Designing a Minibinder for a MazG Core Domain

The target is the NTP pyrophosphohydrolase MazG putative catalytic core domain-containing protein from Sphingobium.

Target sequence: MTASIFERLAGIRQFLGEEILPCVPGDKRGDLRAALKMLEDMAKEIDRLPGLLELEIAEMLHLCDAAVAALGWDGVDQDDLQSLKEFALEFDKPGKRLSELLALHTGICVLVSNLAIQLTAKVAIEPEDQKCLSGPRVVLAKSYRLLRRQAEARTSWQSVFPGGRLYPASGTPIKTIGDG

Starting minibinder sequence: GTIEDLAEALEAAVDELEDALDSDPESKAKILFRMKNILFQARPVTSAYAGSEPNYPDDFPKDKSPEIKKAGKLYKKMRKLYNKIIDKAEDAL

Predicted starting complex, target first:
Amino acid sequence: MTASIFERLAGIRQFLGEEILPCVPGDKRGDLRAALKMLEDMAKEIDRLPGLLELEIAEMLHLCDAAVAALGWDGVDQDDLQSLKEFALEFDKPGKRLSELLALHTGICVLVSNLAIQLTAKVAIEPEDQKCLSGPRVVLAKSYRLLRRQAEARTSWQSVFPGGRLYPASGTPIKTIGDG
Amino acid sequence: GTIEDLAEALEAAVDELEDALDSDPESKAKILFRMKNILFQARPVTSAYAGSEPNYPDDFPKDKSPEIKKAGKLYKKMRKLYNKIIDKAEDAL
């Protein structure tokens, strides 16, 4: 039975914090403490990130579909339409590695940016219409609400360190940050 | 080192976001989606700066390097600017 990646990371953090940190001089000690905190936060991020990326990718693909519908087929850059098709097919494949989810997420962020720019340009040339709620305006409003929600979800993502931490520790004050 | 590089990247991102506050709507849309990943990926570093912790009575180091303190302050500023740009972009619709 092998230790999980999380148990191995915790062991490395414990060794560095208990054995090495007391021996490190001055300003390097603060840097090592920050590095240990980053290792802890990265372990939590690795644990949660695949699900978060899949959720955000799905949300952004849905937004892209709405953007294409609002712009119309002839109103969307052909390269962006092709990218949307390819990203949707890639997203449907099972068994993606984290690196593949990260790459897909990054590519879809670029695609959403391109579509948002195209929507913004269309809004800029639309007459002051009767309803003021054109398709492109509705999709842009959705895109800004999505950005806010995704940012808030990640802001509220806090590790519960006291008592609920991955490393309650053997009682060791490896310490973790309560609001970080 | 790597911590200095992060602080420099965050400073550049803050400068871009400050420039975007009064930019046109296309520039706002572009910057918001471009900065999304930087904002989310920098969070683990800035949590090291989160201030005092209830269950960490003297644990959080006050001897952090200037670069780590700078990165934490820049991340908080970046978050505020990002949300403000979203507000401005929504108000313009």

Every structure and every outcome described here is a computed prediction, not a laboratory measurement.

1. The starting design serves as the first current lead. How does it respond to L32D, F33L and P61L, two mutations in helix 2 and one in a loop? Predicted binding is weaker, so the lead stays as it was. L32 packs against target Y144 and L147, while D32 keeps only L147. F33 rests on target V112, S113 and L147; L33 turns to C109 and V110 instead. Position 61 has no steady contact either way. The binder also shifts, and its K36 loses a salt bridge with target E56. A likely reason is that a charged aspartate suits this largely nonpolar patch poorly, though the three mutations are not separated.

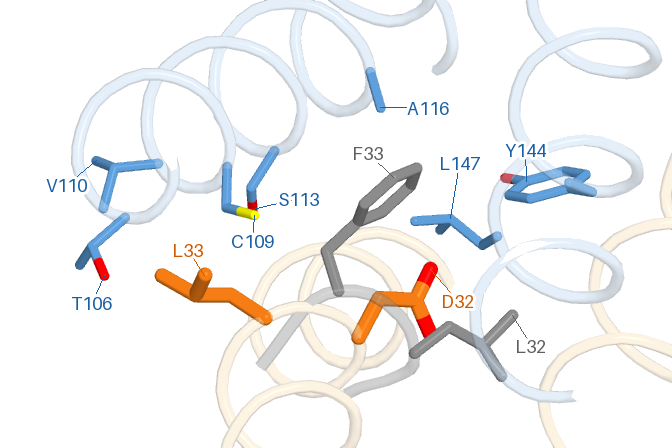
Mutations L32D and F33L near target residues T106, C109, V110, S113, A116, Y144 and L147, with the old side chains gray, the new ones orange and the target's residues blue. The close-ups each come from a single predicted structure, whose polar contacts are dashed; the text goes by what most predictions agree on, which may be fewer bonds.

2. What if P25Q, in helix 2, is paired with A89W, in helix 3? This candidate is predicted to bind more weakly, and the lead is kept. P25 only grazes target T120 and Y144, whereas Q25 makes fuller contact with T120. A89 is small and sits on target Y144; W89 spreads over A116, L140, Y144 and L147. Those gains come with losses nearby: the binder's L32 no longer reaches Y144, and its L93 no longer reaches A141. Perhaps the large tryptophan crowds its neighbors, so that more contact at one position does not mean a better interface.

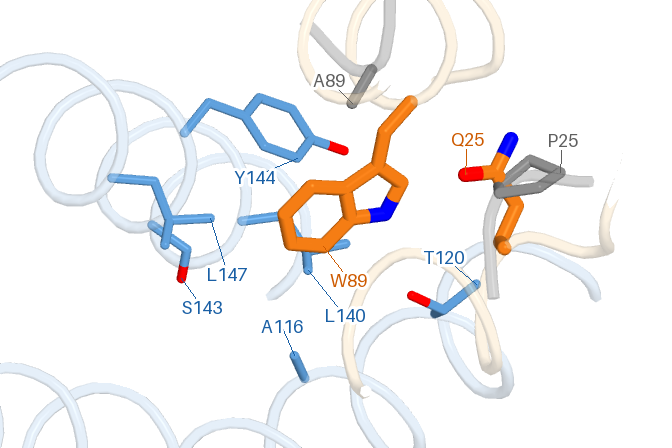
Mutations P25Q and A89W near target residues A116, T120, L140, S143, Y144 and L147.

3. S47E changes helix 2, while D63Q and I86L change helix 3. Does this set help or hurt? Neither: the calculation rates it about level with the current lead, which is retained. S47 hydrogen-bonds to target D41, but E47 places a second negative charge close to it. D63 lightly touches target G26, D27, R29 and G30, and Q63 has no steady contact. L86 keeps the packing of I86 on L147 and R148 and adds Y144. The similar size and greasiness of leucine may help offset the less favorable charge at position 47.

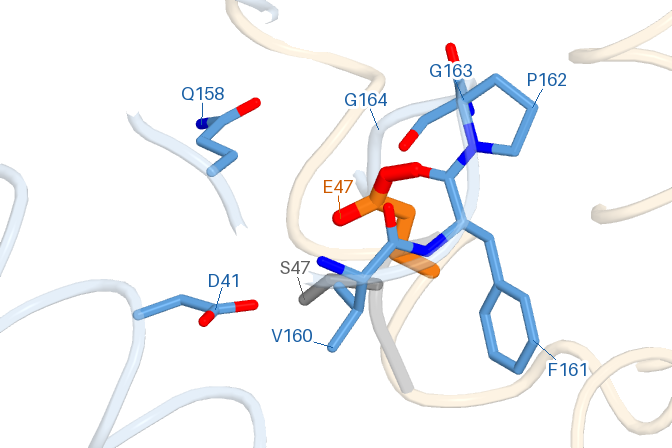
Mutation S47E near target residues D41, Q158, V160, F161, P162, G163 and G164.

4. Two bulky aromatics come next: P44W in helix 2 and A89Y in helix 3. What is the effect? The pair is strongly disfavored by the calculation, and the lead does not change. Before the mutations, P44 lightly touches target M38, D41 and E45, and A89 packs on Y144. Afterward, the binder cannot be placed reliably on the target, so the new contacts cannot be read and do not explain the result. Both replacements are much larger than the originals, which may be part of the problem, but nothing shows which one matters more.

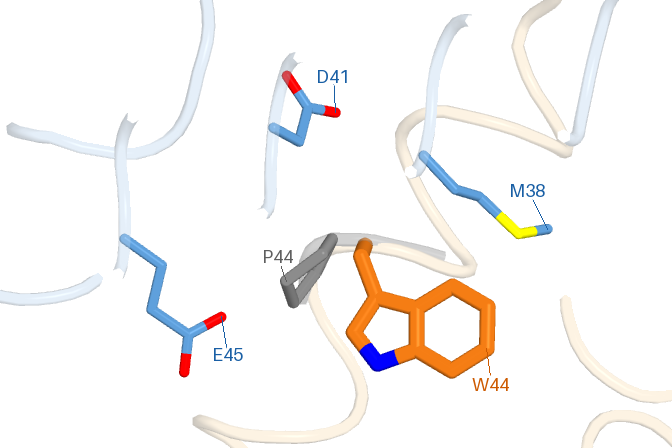
Mutation P44W near target residues M38, D41 and E45.

5. Can the current lead accept A48Y in helix 2, D63S in helix 3 and L93R at the end of the chain? Predicted binding is much weaker, and the candidate is set aside. A48 nestles against target A34 and K37. Y48 instead packs on K37, D41 and F161 and hydrogen-bonds to D41, while the binder's S47 loses its own bond to D41. S63 gives up the light contacts of D63. L93 packs on target L140, A141 and Y144, but R93 retains only A141. A charged arginine is probably a poor match for that mostly nonpolar patch, although its share of the loss is unknown.

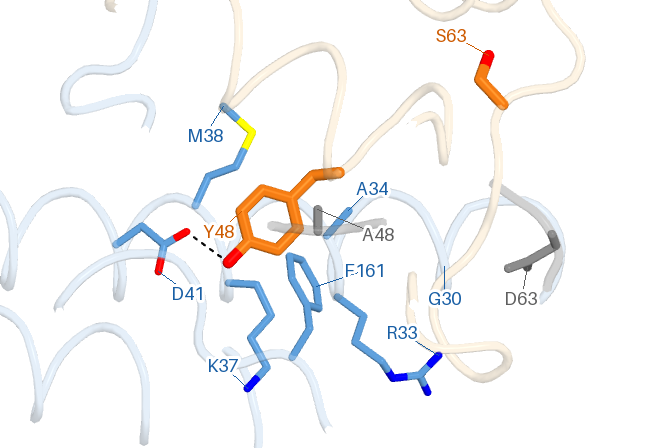
Mutations A48Y and D63S near target residues G30, R33, A34, K37, M38, D41 and F161.

6. Consider three smaller side chains or modest swaps: P44V in helix 2, with I86V and D87S in helix 3. Is the result a better binder? It is a poorer predicted binder, so the lead carries on unaltered. V44 touches only target D41, and lightly. I86 packs on L147 and R148, but the shorter V86 reaches only R148. D87 forms a salt bridge with target R148, while S87 merely brushes it. Serine has no charge with which to replace that salt bridge, a plausible contributor to the weaker prediction.

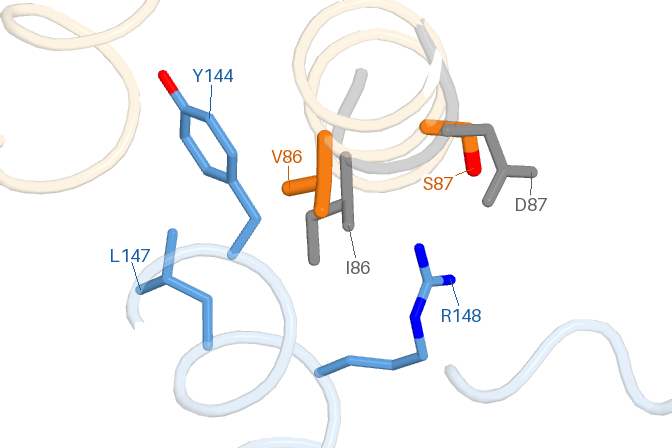
Mutations I86V and D87S near target residues Y144, L147 and R148.

7. What do R43Y, in helix 2, and D63E with I86V, both in helix 3, do together? They are disfavored by the calculation, and the lead remains in place. R43 hydrogen-bonds to the backbone of target R154. Y43 gives that up, but packs on T155 and Q158 and hydrogen-bonds to S159. E63 makes only slight contact with G30 and R33. V86 again holds R148 without L147, and the binder's R79 loses its hydrogen bond to the backbone of A151. The smaller valine may cost more than the new tyrosine contacts return.

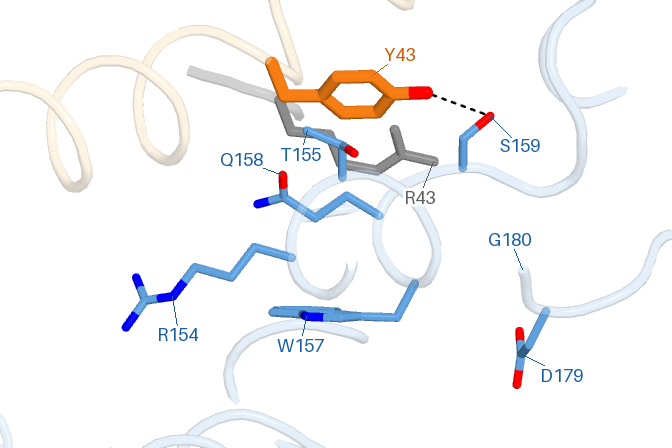
Mutation R43Y near target residues R154, T155, W157, Q158, S159, D179 and G180.

8. K30I and F40Q alter helix 2, and L93R alters the last residue. How does the lead fare with all three? It is predicted to bind far more weakly, so none is adopted. In the lead, K30 packs on target I117, F40 on Q150, A151 and R154, and L93 on L140, A141 and Y144. With the mutations, the model no longer settles on a dependable placement, so no new contacts can be compared. Exchanging two nonpolar side chains for polar or charged ones may contribute, but the contacts cannot confirm it.

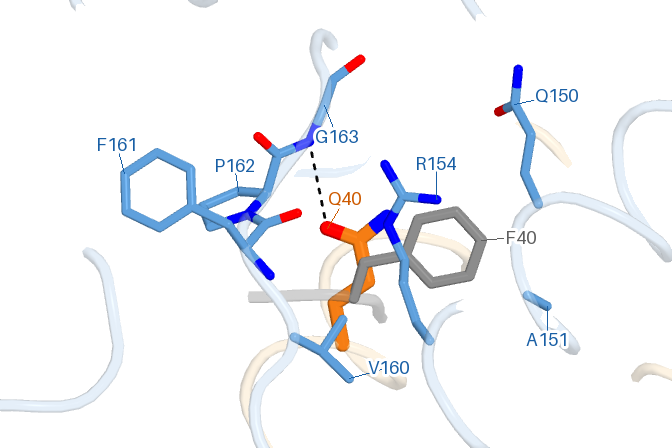
Mutation F40Q near target residues Q150, A151, R154, V160, F161, P162 and G163.

9. How much does side-chain shape matter when L32M, P61E and I86A are combined? Predicted binding is weaker, and the current lead is unchanged. M32 still packs on target Y144 but loses L147. E61, like P61, has no steady contact. A86 only brushes R148, where I86 packs on both L147 and R148. The binder shifts, and its R43 gains a hydrogen bond to target Q158, yet this does not rescue the prediction. Alanine is probably too small to fill the space isoleucine occupies.

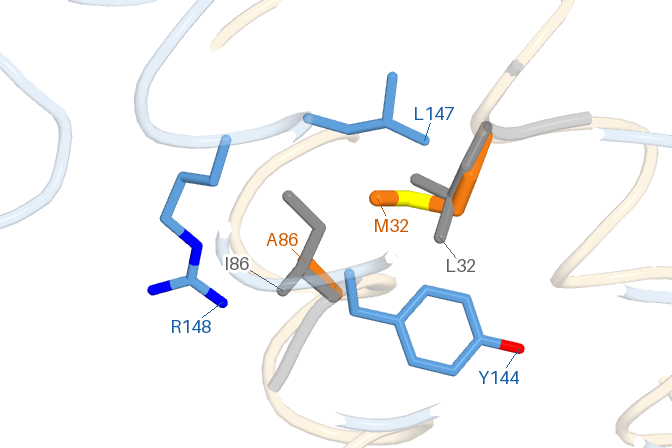
Mutations L32M and I86A near target residues Y144, L147 and R148.

10. A29M and N37L lie in helix 2, and I86Q in helix 3. Does the lead improve with them? No, it becomes a poorer predicted binder, and the three are dropped. M29 keeps target A116 and adds Y144. N37 hydrogen-bonds to H105, whereas L37 only skims H105, T106 and C109. Q86 hydrogen-bonds to the backbone of Y144 and packs on R148, but loses L147. A polar glutamine may be a weak substitute for isoleucine beside nonpolar L147, even with a new hydrogen bond.

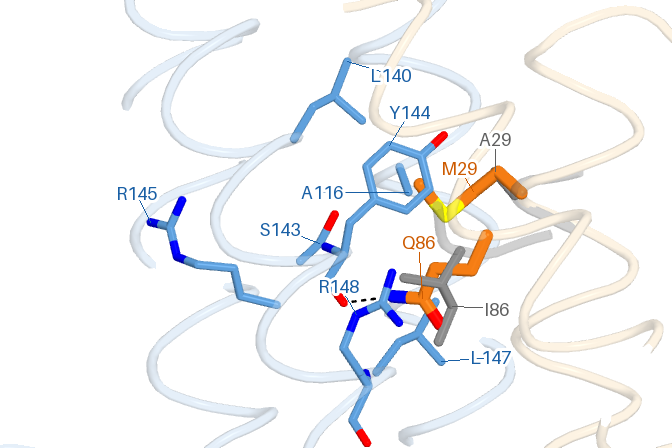
Mutations A29M and I86Q near target residues A116, L140, S143, Y144, R145, L147 and R148.

11. What follows from F33I in helix 2, Y56L in a loop and D63Q in helix 3? The calculation sees essentially no difference, and the lead is kept. I33 still packs on target S113 and L147, exchanging V112 for C109. L56 and Q63 lose the slight contacts made by Y56 with I174 and by D63 with the target's loop. The binder's K36 loses its salt bridge with E56, but its Y82 gains a hydrogen bond to the backbone of L147. Isoleucine is still hydrophobic, which may be why position 33 tolerates it.

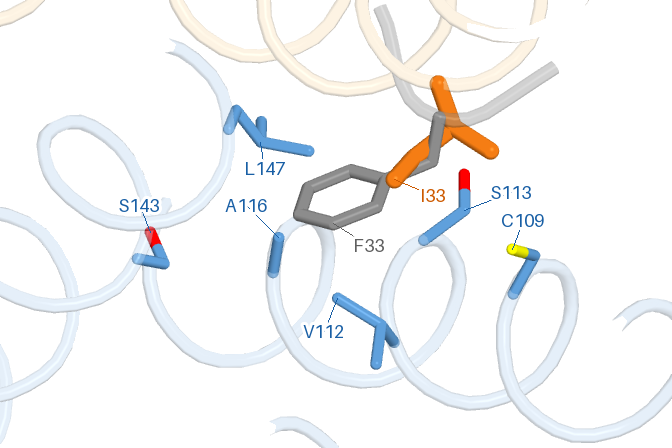
Mutation F33I near target residues C109, V112, S113, A116, S143 and L147.

12. Next come D24S and Y56H in loops, with A29V in helix 2. Where does this set leave the design? It is predicted to bind much more tightly, and all three mutations enter the current lead. Position 24 has no steady contact before or after. V29 keeps target A116 and adds Y144, while H56 packs on Y167, where Y56 only grazed I174. Y82 now hydrogen-bonds to the backbone of L147 and packs on L147 and A151. These gains coincide with the loss of K36's salt bridge and R79's hydrogen bond. Valine's modest extra hydrophobic bulk may help, but the credit cannot be divided.

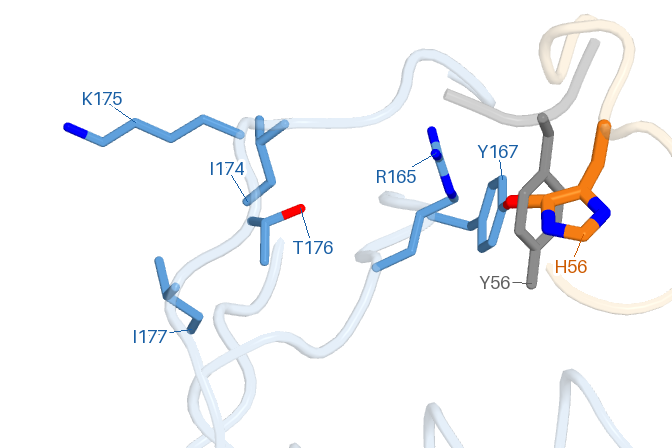
Mutation Y56H near target residues R165, Y167, I174, K175, T176 and I177.

13. The new lead is tested with R43M and A48M in helix 2 and Y82I in helix 3. What is the verdict? Predicted binding is much weaker, and the lead stands. M43 still packs on target R154 and W157, trading T155 for Q158. M48 keeps M38 and exchanges K37 for A34. The clearest loss is at position 82: Y82 hydrogen-bonds to the backbone of L147 and packs on L147 and A151, but I82 has no steady contact. Isoleucine's side chain cannot form that hydrogen bond, which probably contributes.

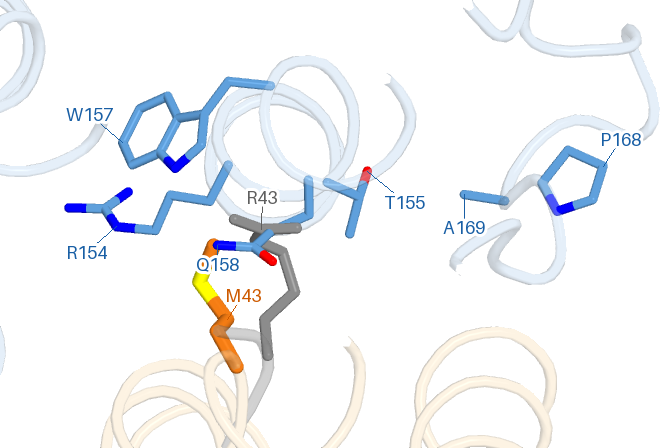
Mutation R43M near target residues R154, T155, W157, Q158, P168 and A169.

14. R43T and P54K both fall in helix 2. Is the lead better with them? Yes, this candidate is favored by the calculation, and both mutations are carried forward. Locally the contacts shrink: R43 packs on target R154, T155 and W157, while T43 only skims R154, T155 and Q158. K54 has no steady contact, where P54 barely met Y167. Elsewhere, the binder's Y49 hydrogen-bonds to D31, S52 packs on R33, and H56 hydrogen-bonds to R33. These new polar contacts may outweigh the local losses, but how the mutations bring them about is unclear.

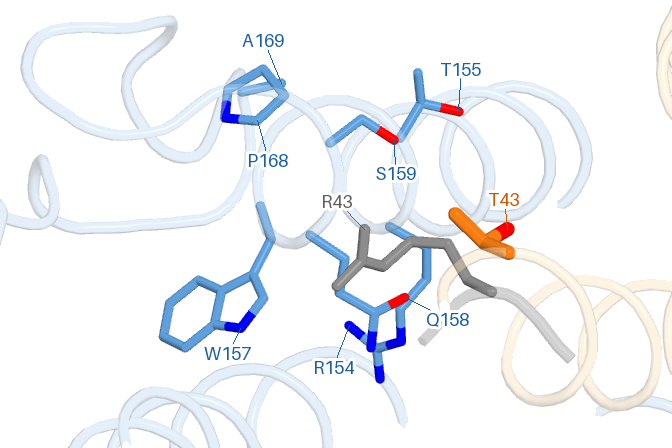
Mutation R43T near target residues R154, T155, W157, Q158, S159, P168 and A169.

15. What happens when the updated lead takes S47I in helix 2 and K64R and I86E in helix 3? It is predicted to bind more weakly, so it keeps its own residues. I47 gains packing on target V160, F161 and I177, and R64 preserves K64's salt bridge with D31. E86 forms a salt bridge with R148 but loses L147. The binder's F33 also loses C109, and R79 its hydrogen bond to the backbone of A151. Putting a charge where isoleucine met nonpolar L147 is a reasonable suspect.

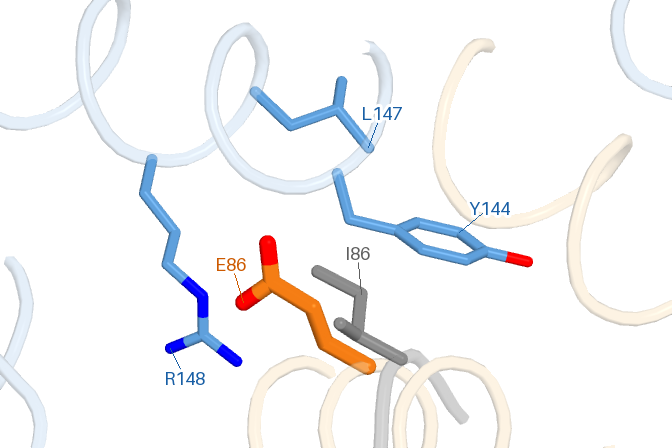
Mutation I86E near target residues Y144, L147 and R148.

16. Do K30R and F33H in helix 2, plus L93M at the chain's end, shift the balance? Hardly: predicted binding is about the same, and the lead is retained. R30 packs on target I117 just as K30 does. H33 keeps V112, S113 and L147 but loses C109. M93 holds all three of L93's partners, L140, A141 and Y144. The close match in contacts fits the flat outcome, and methionine, being hydrophobic like leucine, seems an acceptable stand-in.

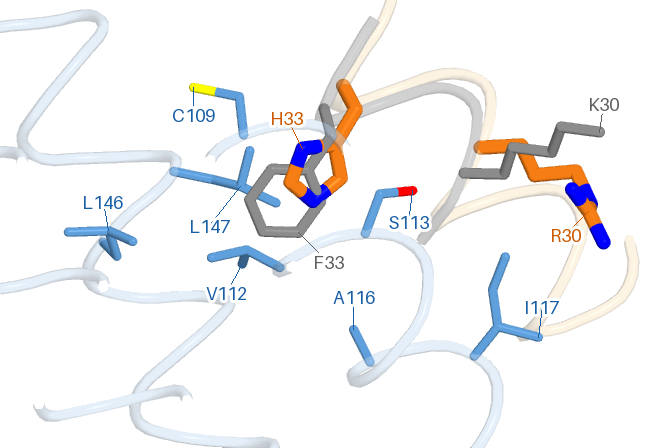
Mutations K30R and F33H near target residues C109, V112, S113, A116, I117, L146 and L147.

17. Three hydrophobic residues are introduced: F40I and V45I in helix 2 and E90L in helix 3. How does the lead respond? Predicted binding is stronger, and all three are adopted. I40 keeps target R154 but loses Q150, and I45 packs on M38 as V45 does. E90 packs on Y144 and forms a salt bridge with R148; L90 gives up the salt bridge and packs on A141, Y144 and R145. The binder's N83 now hydrogen-bonds to R148 through both backbone and side chain, and I86 reaches Y144. Leucine may suit the nonpolar part of this patch better, though its effect is not isolated.

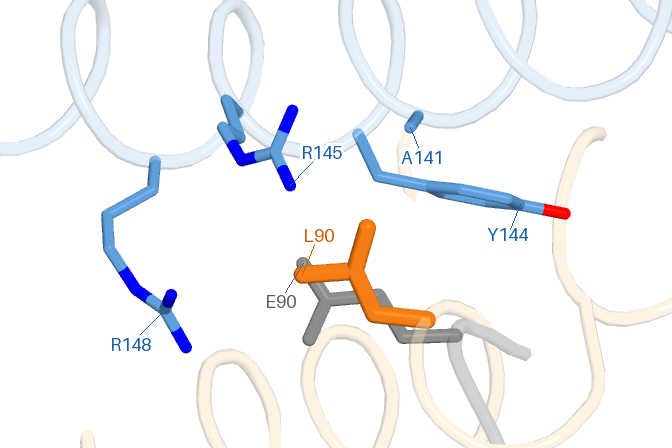
Mutation E90L near target residues A141, Y144, R145 and R148.

18. Finally, can the lead take P25D in helix 2 with I86Q and D87L in helix 3? The set is disfavored by the calculation, and the lead is unchanged. D25 packs on target T120, which P25 only grazes. Q86 hydrogen-bonds to the backbone of Y144 and still packs on Y144 and R148, but loses L147. L87 has no steady contact, ending D87's salt bridge with R148. Y82 also loses its hydrogen bond to the backbone of L147. Leucine cannot replace the lost charge pairing, a likely part of the decline.

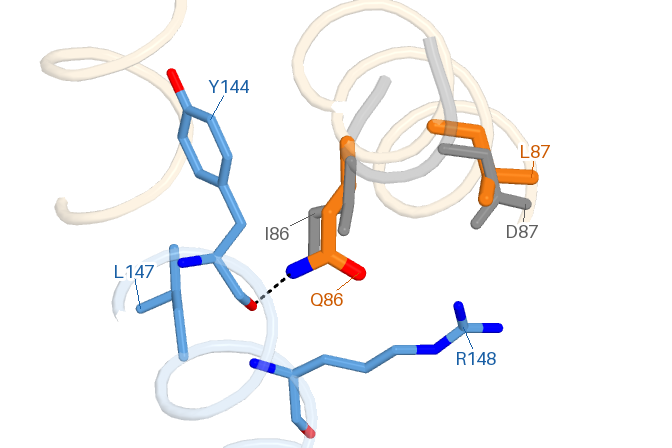
Mutations I86Q and D87L near target residues Y144, L147 and R148.

The best design overall is the lead from candidate 17, predicted to bind far more tightly than the starting design. It carries D24S, A29V, F40I, R43T, V45I, P54K, Y56H and E90L.

Final minibinder sequence: GTIEDLAEALEAAVDELEDALDSSPESKVKILFRMKNILIQATPITSAYAGSEKNHPDDFPKDKSPEIKKAGKLYKKMRKLYNKIIDKALDAL

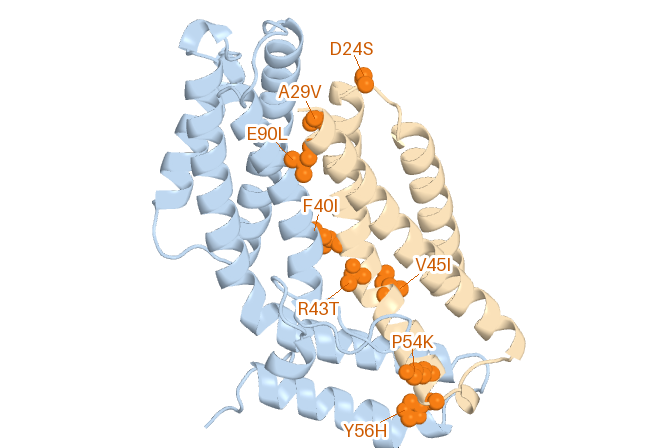
The whole final complex, with the target pale blue, the binder pale orange and the side chains that differ from the starting design shown as orange spheres.

What does this target want from a binder? The predictions favor two helices that cover its nonpolar patch around A116, L140, A141, Y144 and L147, with charged and polar contacts around the edge. In helix 2, they favor leucine at position 32, and a compact valine at 29 belongs to a successful set. Position 33 is more forgiving: isoleucine and histidine both appear in sets that leave the prediction level. In helix 3, position 86 wants a large aliphatic side chain. Leucine there comes with no clear change, while every set with valine, alanine, glutamine or glutamate is weaker. Position 93 accepts methionine alongside its original leucine, but both sets with arginine do much worse.

Polar contacts matter where they have a clear partner. The predictions favor D87 facing target R148, and Y82, whose side chain bonds to the backbone of L147. K64 pairs with D31, and H56 meets R33. Yet a salt bridge is not always worth keeping, since E90L gives one up within a stronger set.

The choices to avoid are large aromatics at position 89, tyrosine or methionine at 48, and polar or charged replacements at 86. At position 43, threonine appears in a stronger set, and tyrosine and methionine in weaker ones. Because the mutations were always tested in groups, these are preferences to weigh, not proven effects of single residues.